# Fitting a minibinder to SsrA-binding protein

The starting design is a 69-residue minibinder that lays its first helix and a short strand against SsrA-binding protein from the Parcubacteria group.

Target: MKPIENKYVRSSYDLLDCFEAGLVLHGAEVKSIKKGAVHLKAAYVILENNQLWLKNTHIAPYQRNNQPHYDPERPRKLLLRRTEINSIIGKLHNAGLTLIPKKVYSKRGLIKVEICLGRGLKKYDKRAKLKKRDLDRETARELKQKR

Starting binder: GEQEEREDEELFETVVALLRQILRKNGPELPIKVAYTGKNADPMDARTERELKLLQAEERERRRRQQQQ

Here is the predicted structure of the unmutated complex.
């Protein structure tokens, strides 16, 4: 399965620490994810009762006749080590940080998600980040020409 | 070590409680996949898969007893 990346996270956030999380999924959700029928655009992670939950992730129903009451946007529990959750709790006390899913992927047949702490980018910060990438490309081109 | 084993057990118990809730709401035949992370993920995955089968059988029996009463 090709990893499914949240394209909006790279333009919207300055990413800090990232963590690999496991998931509790219905079997049909695993099949939908492997077909790429998942949308991460509005997805985020919340802390509730010292546990992490993946929210606003749309996973399309697979064979709808077998899932008559399925909610494609149901909250999904994320599985991390307690020490990782404690680290995240400590860092979320910093203002302006949020947890977002960066990508969903398969590892040895099981679905995992990479979640990251991110700081929202303002309009000015986005321009500076794009400018830096343009300058880095120019510098790399000059190095190749210079030999 | 003892702290890592204690954390694994707490996580397992949390997952079992969630699985029981999911099966109660959706029925005992719902397939569920659980993925752990870390160095002990493989034995935790296997342990949880075995427990899920027991939970499914428990929910089937609970529903049979309700129908007989």
């Amino acid at each position: 399965m090709k990893p499914i990346e949240n394209k909006y996270v790279r333009s919207s956030y300055d990413l800090l620490d990232c963590f690999e999380a496991g998931l509790v999924l219905h079997g049909a959700e695993v099949k939908s994810i492997k077909k790429g029928a998942v949308h991460l655009k509005a997805a985020y992670v919340i802390l509730e009762n010292n546990q992490l939950w993946l929210k606003n992730t749309h996973i399309a129903p697979y064979q709808r006749n077998n899932q008559p009451h399925y909610d494609p946007e149901r909250p999904r529990k994320l599985l991390l080590r307690r020490t990782e959750i404690n680290s995240i709790i400590g860092k979320l006390h910093n203002a302006g940080l949020t947890l977002i899913p960066k990508k969903v992927y398969s590892k040895r047949g099981l679905i995992k998600v990479e979640i990251c702490l991110g700081r929202g980018l303002k309009k000015y910060d986005k321009r500076a980040k794009l400018k830096k990438r343009d300058l880095d490309r120019e510098t790399a081109r000059e190095l190749k020409q210079k030999r | 070590g003892e702290q890592e084993e204690r954390e694994d057990e707490e996580l397992f118990e949390t997952v079992v409680a969630l699985l029981r809730q999911i099966l109660r709401k959706n029925g005992p035949e719902l397939p569920i996949k659980v993925a752990y992370t870390g160095k002990n993920a493989d034995p935790m995955d296997a342990r949880t898969e075995r427990e899920l089968k027991l939970l499914q059988a428990e929910e089937r029996e609970r529903r049979r007893r309700q129908q007989q009463q």

The binder's strand pairs with the backbone of target Leu23 and Leu25. Its first helix runs past target Val24, Lys77, Leu79 and Arg81, and its second reaches target Arg108. All structures and outcomes here are predictions, with no measured affinities behind them. Each step mutates the baseline, the best binder so far.

## The strand and neighboring helices

Q: Binder Leu18 rests on target Val24 and Lys77, while Ala35 pairs with Leu23 and nestles against Leu110 and Lys112. Could Leu18Lys with Ala35Gln give a tighter hold?

A: No, a much looser hold is predicted, with no reliable placement on the target. Lysine may be repelled by target Lys77, and glutamine may crowd alanine's niche.

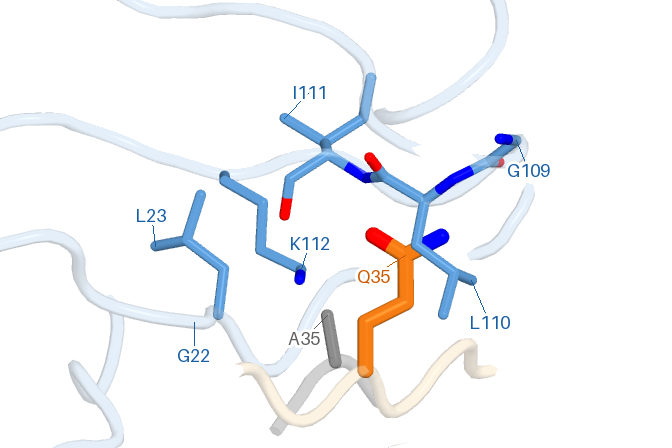
Ala35Gln overlaid on the baseline pose near target Leu23, Leu110 and Lys112, with the old side chain gray, the new orange and target residues blue. The close-ups each come from a single predicted structure, whose polar contacts are dashed; the discussion ignores those that don't recur across predictions.

Q: Binder Leu18 and strand residue Val34 both lean on target Val24. Is the interaction likely to be reinforced by Leu18Trp and Val34Gln?

A: No, it is likely to be severely undermined, and the pose becomes uncertain. Tryptophan may be too large, or polar glutamine a poor cover for the target's valine.

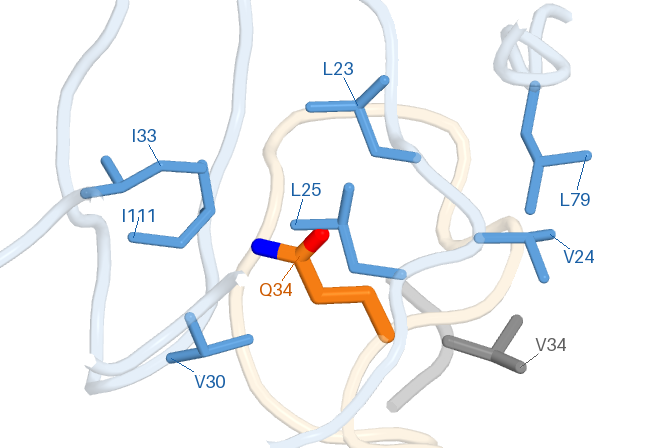
Val34Gln overlaid on the baseline pose near target Val24 and Leu79.

Q: Binder Lys33 pairs with target Leu25 and touches Val30, Val34 meets Val24, and Thr37 sits on Glu20 and Ala21. If we swap in Lys33Arg, Val34Ile and Thr37Ile, does the binder hold on differently?

A: Yes, it is predicted to lose much of its hold. No dependable pose emerges. Each side chain grows modestly, so the fit here may be close.

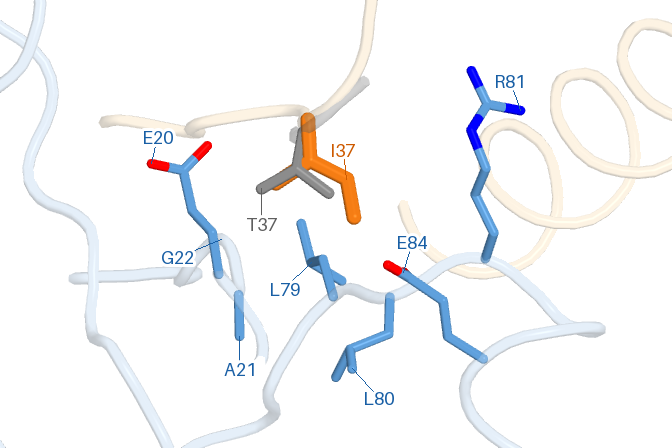
Thr37Ile beside target Glu20 and Ala21.

Q: In the binder's first helix, Asp8 forms a salt bridge with target Arg81 and Leu19 grazes Val24, while strand residue Ala35 faces Leu110. Could Asp8Glu, Leu19Tyr and Ala35Glu tighten the hold?

A: No, the computed hold is far looser and the placement unclear. Position 8 keeps its charge, so added bulk at 19 or 35 is a plausible cause.

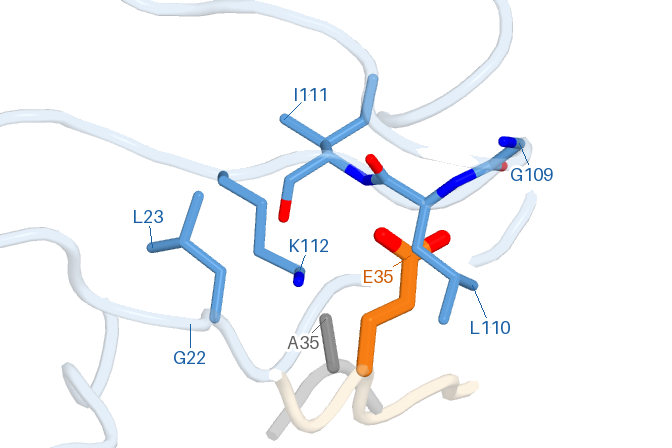
Ala35Glu overlaid on the baseline pose near target Leu110 and Lys112.

Q: Binder Ile32 skims the target from Val24 to Gly27, and Asp42 in the second helix forms a salt bridge with Arg108. Are Ile32Ser and Asp42Glu likely to reinforce the interaction?

A: No, they likely undermine it badly, leaving no trustworthy pose. The contacts offer little explanation, though serine may support the strand less well than isoleucine.

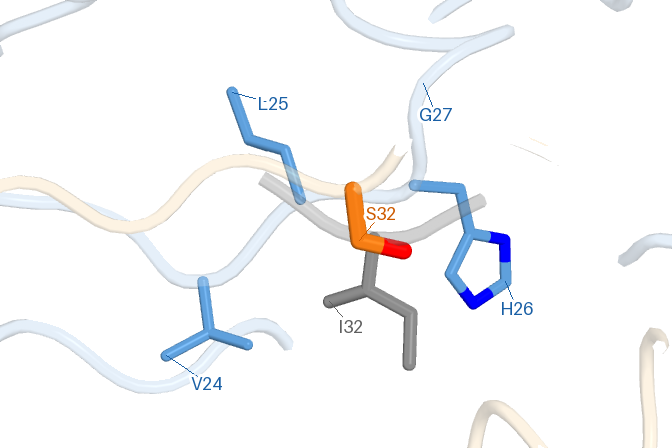
Ile32Ser beside target Val24, Leu25, His26 and Gly27.

Q: Binder loop residue Leu30 lies against target His26, and Lys33 meets Leu25 and Val30. With Leu30Tyr and Lys33Phe swapped in, does the hold change?

A: Yes, a large loss is predicted. Yet Tyr30 stays on target His26 and adds a hydrogen bond, and Phe33 keeps its contacts and reaches Gly27. Binder Thr14 and Pro31 also settle onto target Lys77 and Gly27, respectively. These gains do not explain the outcome, and they show that added contacts need not improve a design.

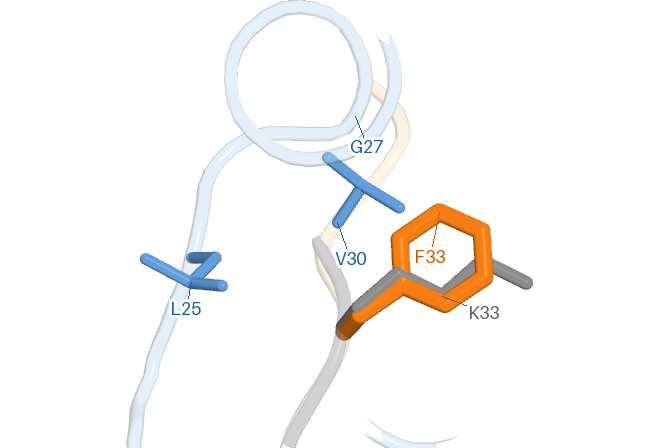
Lys33Phe beside target Leu25, Gly27 and Val30.

Q: Binder Val15 presses on target Leu79, Leu19 brushes Val24, and Lys33 pairs with Leu25. Could Val15Tyr, Leu19Gln and Lys33Arg give a tighter hold?

A: No, a far looser one is expected, with no convincing pose. Tyrosine may overfill valine's space and lift the helix, although the other mutations could contribute.

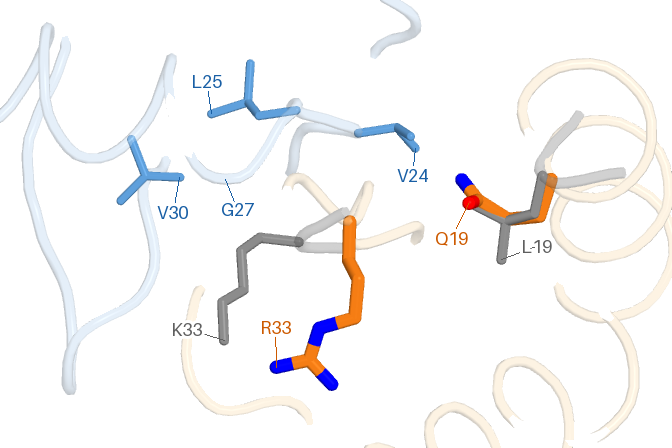
Lys33Arg and Leu19Gln overlaid on the baseline pose near target Val24, Leu25 and Val30.

## Helix ends, loops and strand

Q: Binder Glu7 and Asp8 both form salt bridges with target Arg81, and Glu7 also touches Arg82. Are Glu7Ile and Asp8Ser likely to reinforce the interaction?

A: No, it is likely to be greatly weakened, and the binder cannot be placed with confidence. Removing both acids probably costs attraction to this positively charged patch.

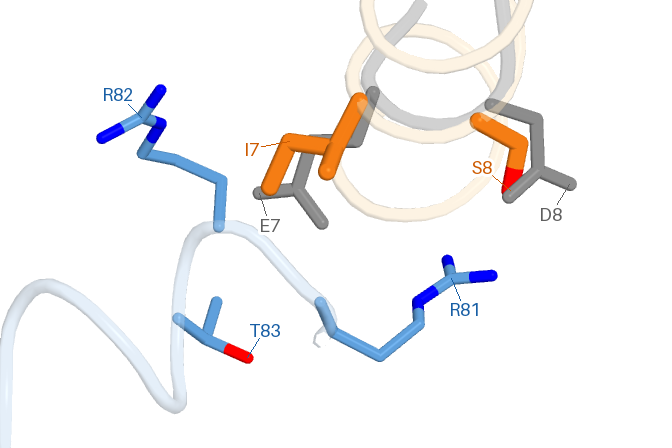
Glu7Ile and Asp8Ser overlaid on the baseline pose near target Arg81 and Arg82.

Q: Binder Ile22 grazes target Val24 and His26, Pro31 makes a backbone hydrogen bond with Gly27, and Val34 covers Val24. Does swapping in Ile22Lys, Pro31Phe and Val34Tyr alter the hold?

A: Yes, the modelled hold falls sharply and the pose is unresolved. Aromatic rings may crowd the strand and its loop, or lysine may disturb a nonpolar spot.

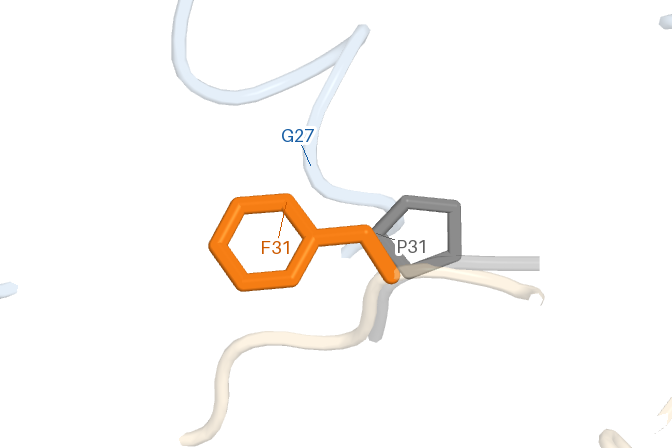
Pro31Phe beside target Gly27.

Q: Binder Glu7 meets target Arg81 and Arg82, Ala35 faces Leu110, and Tyr36 lies on Leu79 while its backbone bonds to Lys112. Could Glu7Gln, Ala35Val and Tyr36Arg tighten the hold?

A: No, the predicted hold is much looser, without a credible pose. The set shifts charge toward positive against a basic surface and removes an aromatic contact; either could hurt, as could valine's branching.

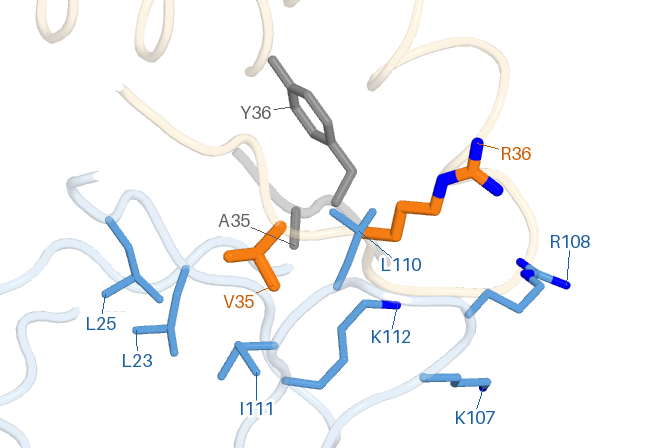
Ala35Val and Tyr36Arg overlaid on the baseline pose near target Leu110 and Lys112.

Q: Binder Glu4 only just reaches target Arg81, while Ala35 tucks against Leu110 and Lys112. Are Glu4Tyr and Ala35Leu likely to reinforce the interaction?

A: No, they likely undermine it heavily, and the placement is uncertain. Since position 4 is peripheral, the likelier cause is that leucine, though nonpolar, is too big for position 35.

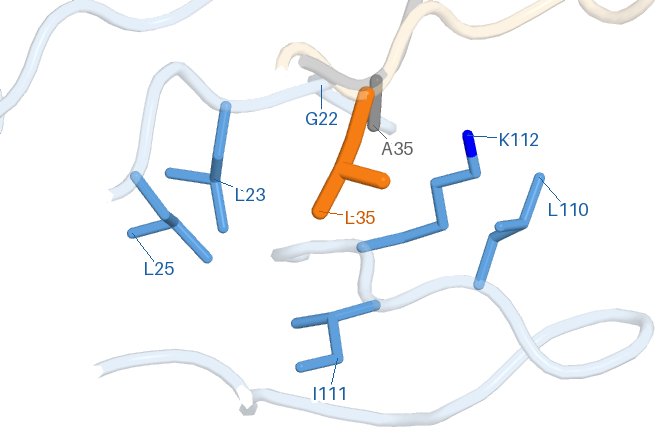
Ala35Leu beside target Leu23, Leu110 and Lys112.

Q: Binder Lys33 and Ala35 pair with the backbone of target Leu25 and Leu23, respectively. If we swap in Lys33Asn and Ala35Glu, does the hold differ?

A: Yes, much of it is lost in the prediction, along with any clear pose. Asparagine is a poor strand former, and size at 35 may outweigh glutamate's attraction to target Lys112.

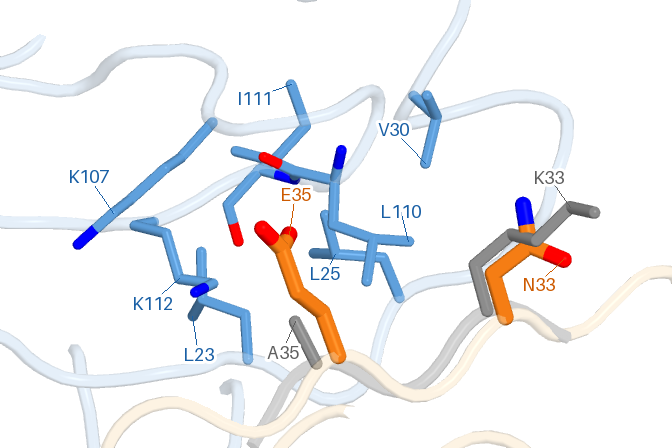
Ala35Glu and Lys33Asn overlaid on the baseline pose near target Leu23, Leu25 and Lys112.

## Along the first helix and into the loop

Q: Binder Asp8 bridges to target Arg81, and Leu18 touches Val24 and Lys77. Could Asp8Glu and Leu18Arg give a tighter hold?

A: No, a far looser hold is computed, with no reliable pose. Like lysine earlier, arginine would put a long, positive side chain beside target Lys77, though Asp8Glu may share the blame.

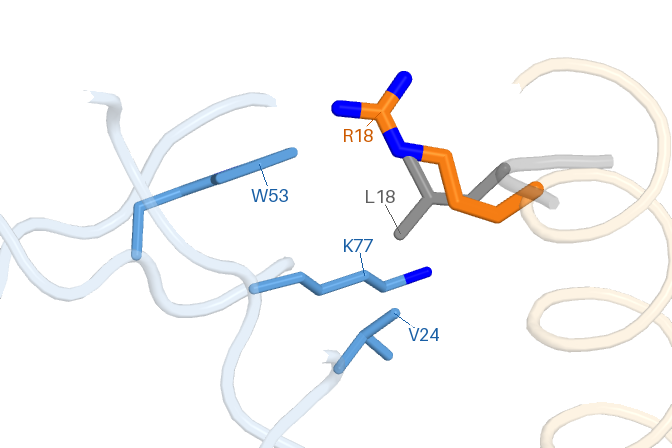
Leu18Arg beside target Val24, Trp53 and Lys77.

Q: Binder Glu7 and Asp42 form salt bridges with target Arg81 and Arg108, respectively, and Ile22 skims Val24 and His26. Are Glu7Gln, Ile22Leu and Asp42Gln likely to reinforce the interaction?

A: No, it is likely to suffer greatly, and the pose is in doubt. Neutralizing both acids seems a more probable cause than exchanging isoleucine for its isomer.

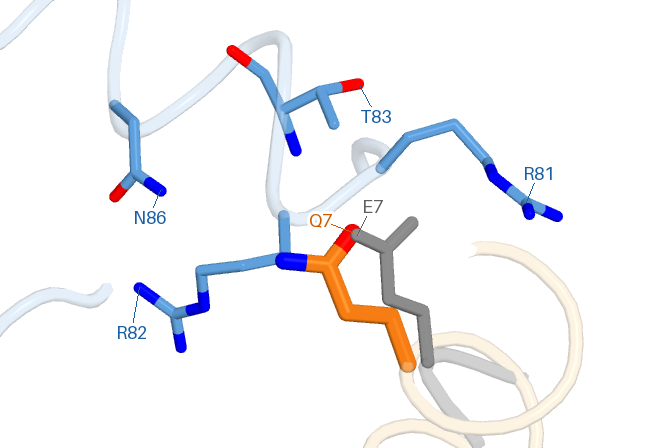
Glu7Gln overlaid on the baseline pose near target Arg81 and Arg82.

Q: Binder Thr14 lightly touches target Gln51 and Lys77, as Ile22 does Val24 and His26. With Thr14Asp and Ile22Leu swapped in, does the binder hold on differently?

A: Yes, it is predicted to hold on better, and both mutations enter the baseline. Asp14 hydrogen-bonds to target Gln51, Leu22 keeps its light contacts and also grazes Arg74, and binder Leu18 now meets Trp53. An acid plausibly suits the neighborhood of target Lys77, but the pair cannot be separated.

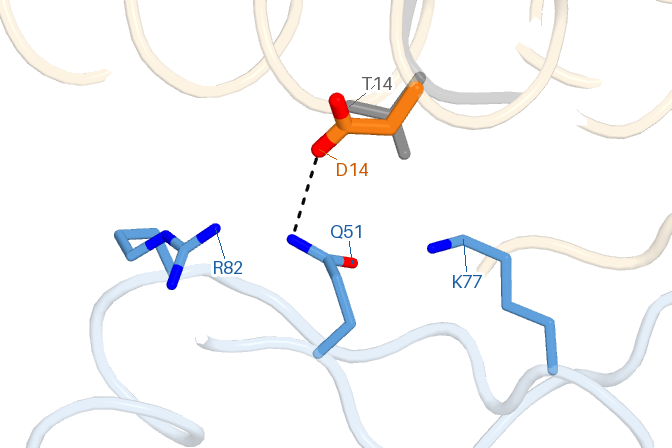
Thr14Asp beside target Gln51, Lys77 and Arg82.

Q: Binder Leu18 now touches target Val24, Trp53 and Lys77, Pro31 bonds to the Gly27 backbone, and Asp45 in the second helix brushes Leu110. Could Leu18Asn, Pro31Asp and Asp45His tighten the hold?

A: Yes, a tighter hold is predicted, and all three join the baseline. Asn18 keeps only target Lys77, Asp31 retains the backbone bond and now nestles against Gly27, and His45 still just brushes Leu110. Binder Asp42 loses its bridge to target Arg108. The contacts hardly explain the gain, but compact polar residues may suit 18 and 31.

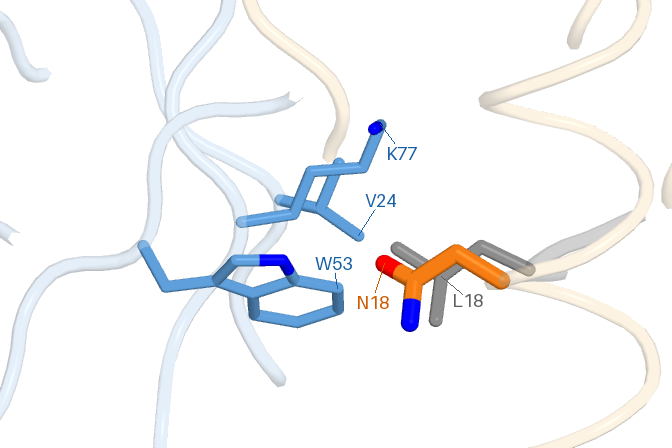
Leu18Asn beside target Val24, Trp53 and Lys77.

Q: In this baseline, binder Glu7 rests on target Arg82, Leu11 grazes Leu79 and Leu80, and Asp31 sits on Gly27. Are Glu7Met, Leu11Met and Asp31Tyr likely to reinforce the interaction?

A: No, they likely undermine it severely. Met7 and Tyr31 keep their predecessors' contacts, and Met11 leans on target Arg81. Nothing obvious breaks, so losing two negative charges against a basic target may be responsible.

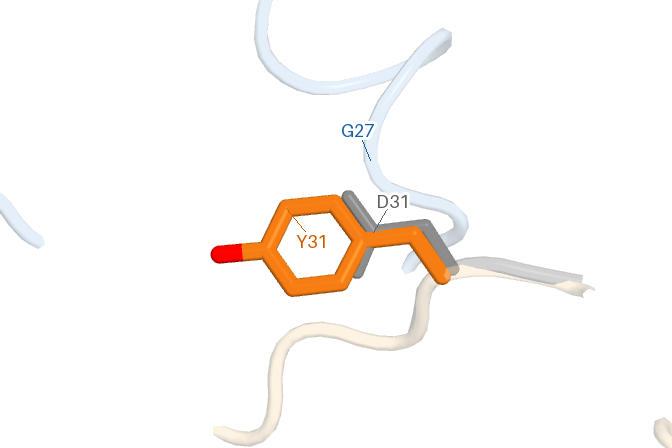
Asp31Tyr beside target Gly27.

Q: Binder Leu22 skims target Val24, His26 and Arg74, Leu30 lies on His26, and Lys33 pairs with Leu25 while touching Gly27 and Val30. Does swapping in Leu22Phe, Leu30Glu and Lys33Glu change the hold?

A: Yes, a steep loss is predicted, with no dependable pose. Adding acids is evidently no general recipe: these glutamates may disrupt nonpolar contacts, or phenylalanine may crowd the helix.

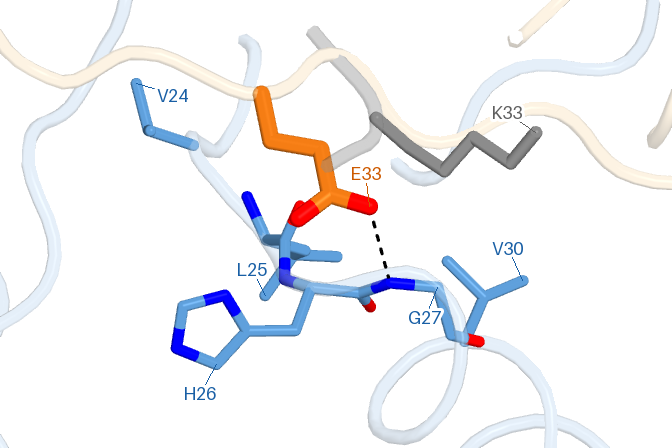
Lys33Glu beside target Leu25, Gly27 and Val30.

## The whole interface

The best design carries Thr14Asp, Leu18Asn, Ile22Leu, Pro31Asp and Asp45His. It is predicted to bind far better than the start, with a confidently modelled interface.

Final binder: GEQEEREDEELFEDVVANLRQLLRKNGPELDIKVAYTGKNADPMHARTERELKLLQAEERERRRRQQQQ

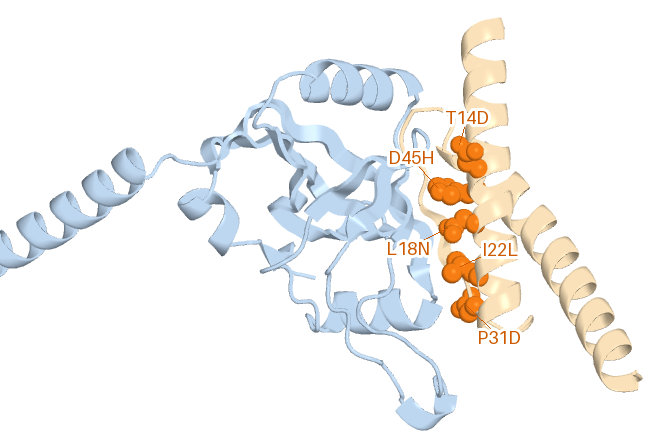
The final complex, with the target pale blue, the binder pale orange and side chains that differ from the start as orange spheres.

Because mutations always come in groups, preferences at single positions remain inferences. The predictions favor keeping the binder's backbone bonds from Asp31, Lys33 and Ala35 to target Gly27, Leu25 and Leu23. They favor tiny alanine at 35, lysine at 33, and Thr37 on target Glu20 and Ala21. Nonpolar contact comes from Val34 on target Val24, Leu30 on His26, and Val15 and Tyr36 on Leu79.

Along the first helix, the predictions favor well-placed acids: Glu7 and Glu10 at target Arg82, the latter forming a salt bridge, and Asp14 at Gln51. Compact polar side chains fit at 18 and 31, while the starting salt bridges to target Arg81 and Arg108 appear dispensable. They argue against enlarging 15, 34 or 35, placing bulky or positive residues at 18, putting aromatic rings at 31, and stripping the acid from position 7.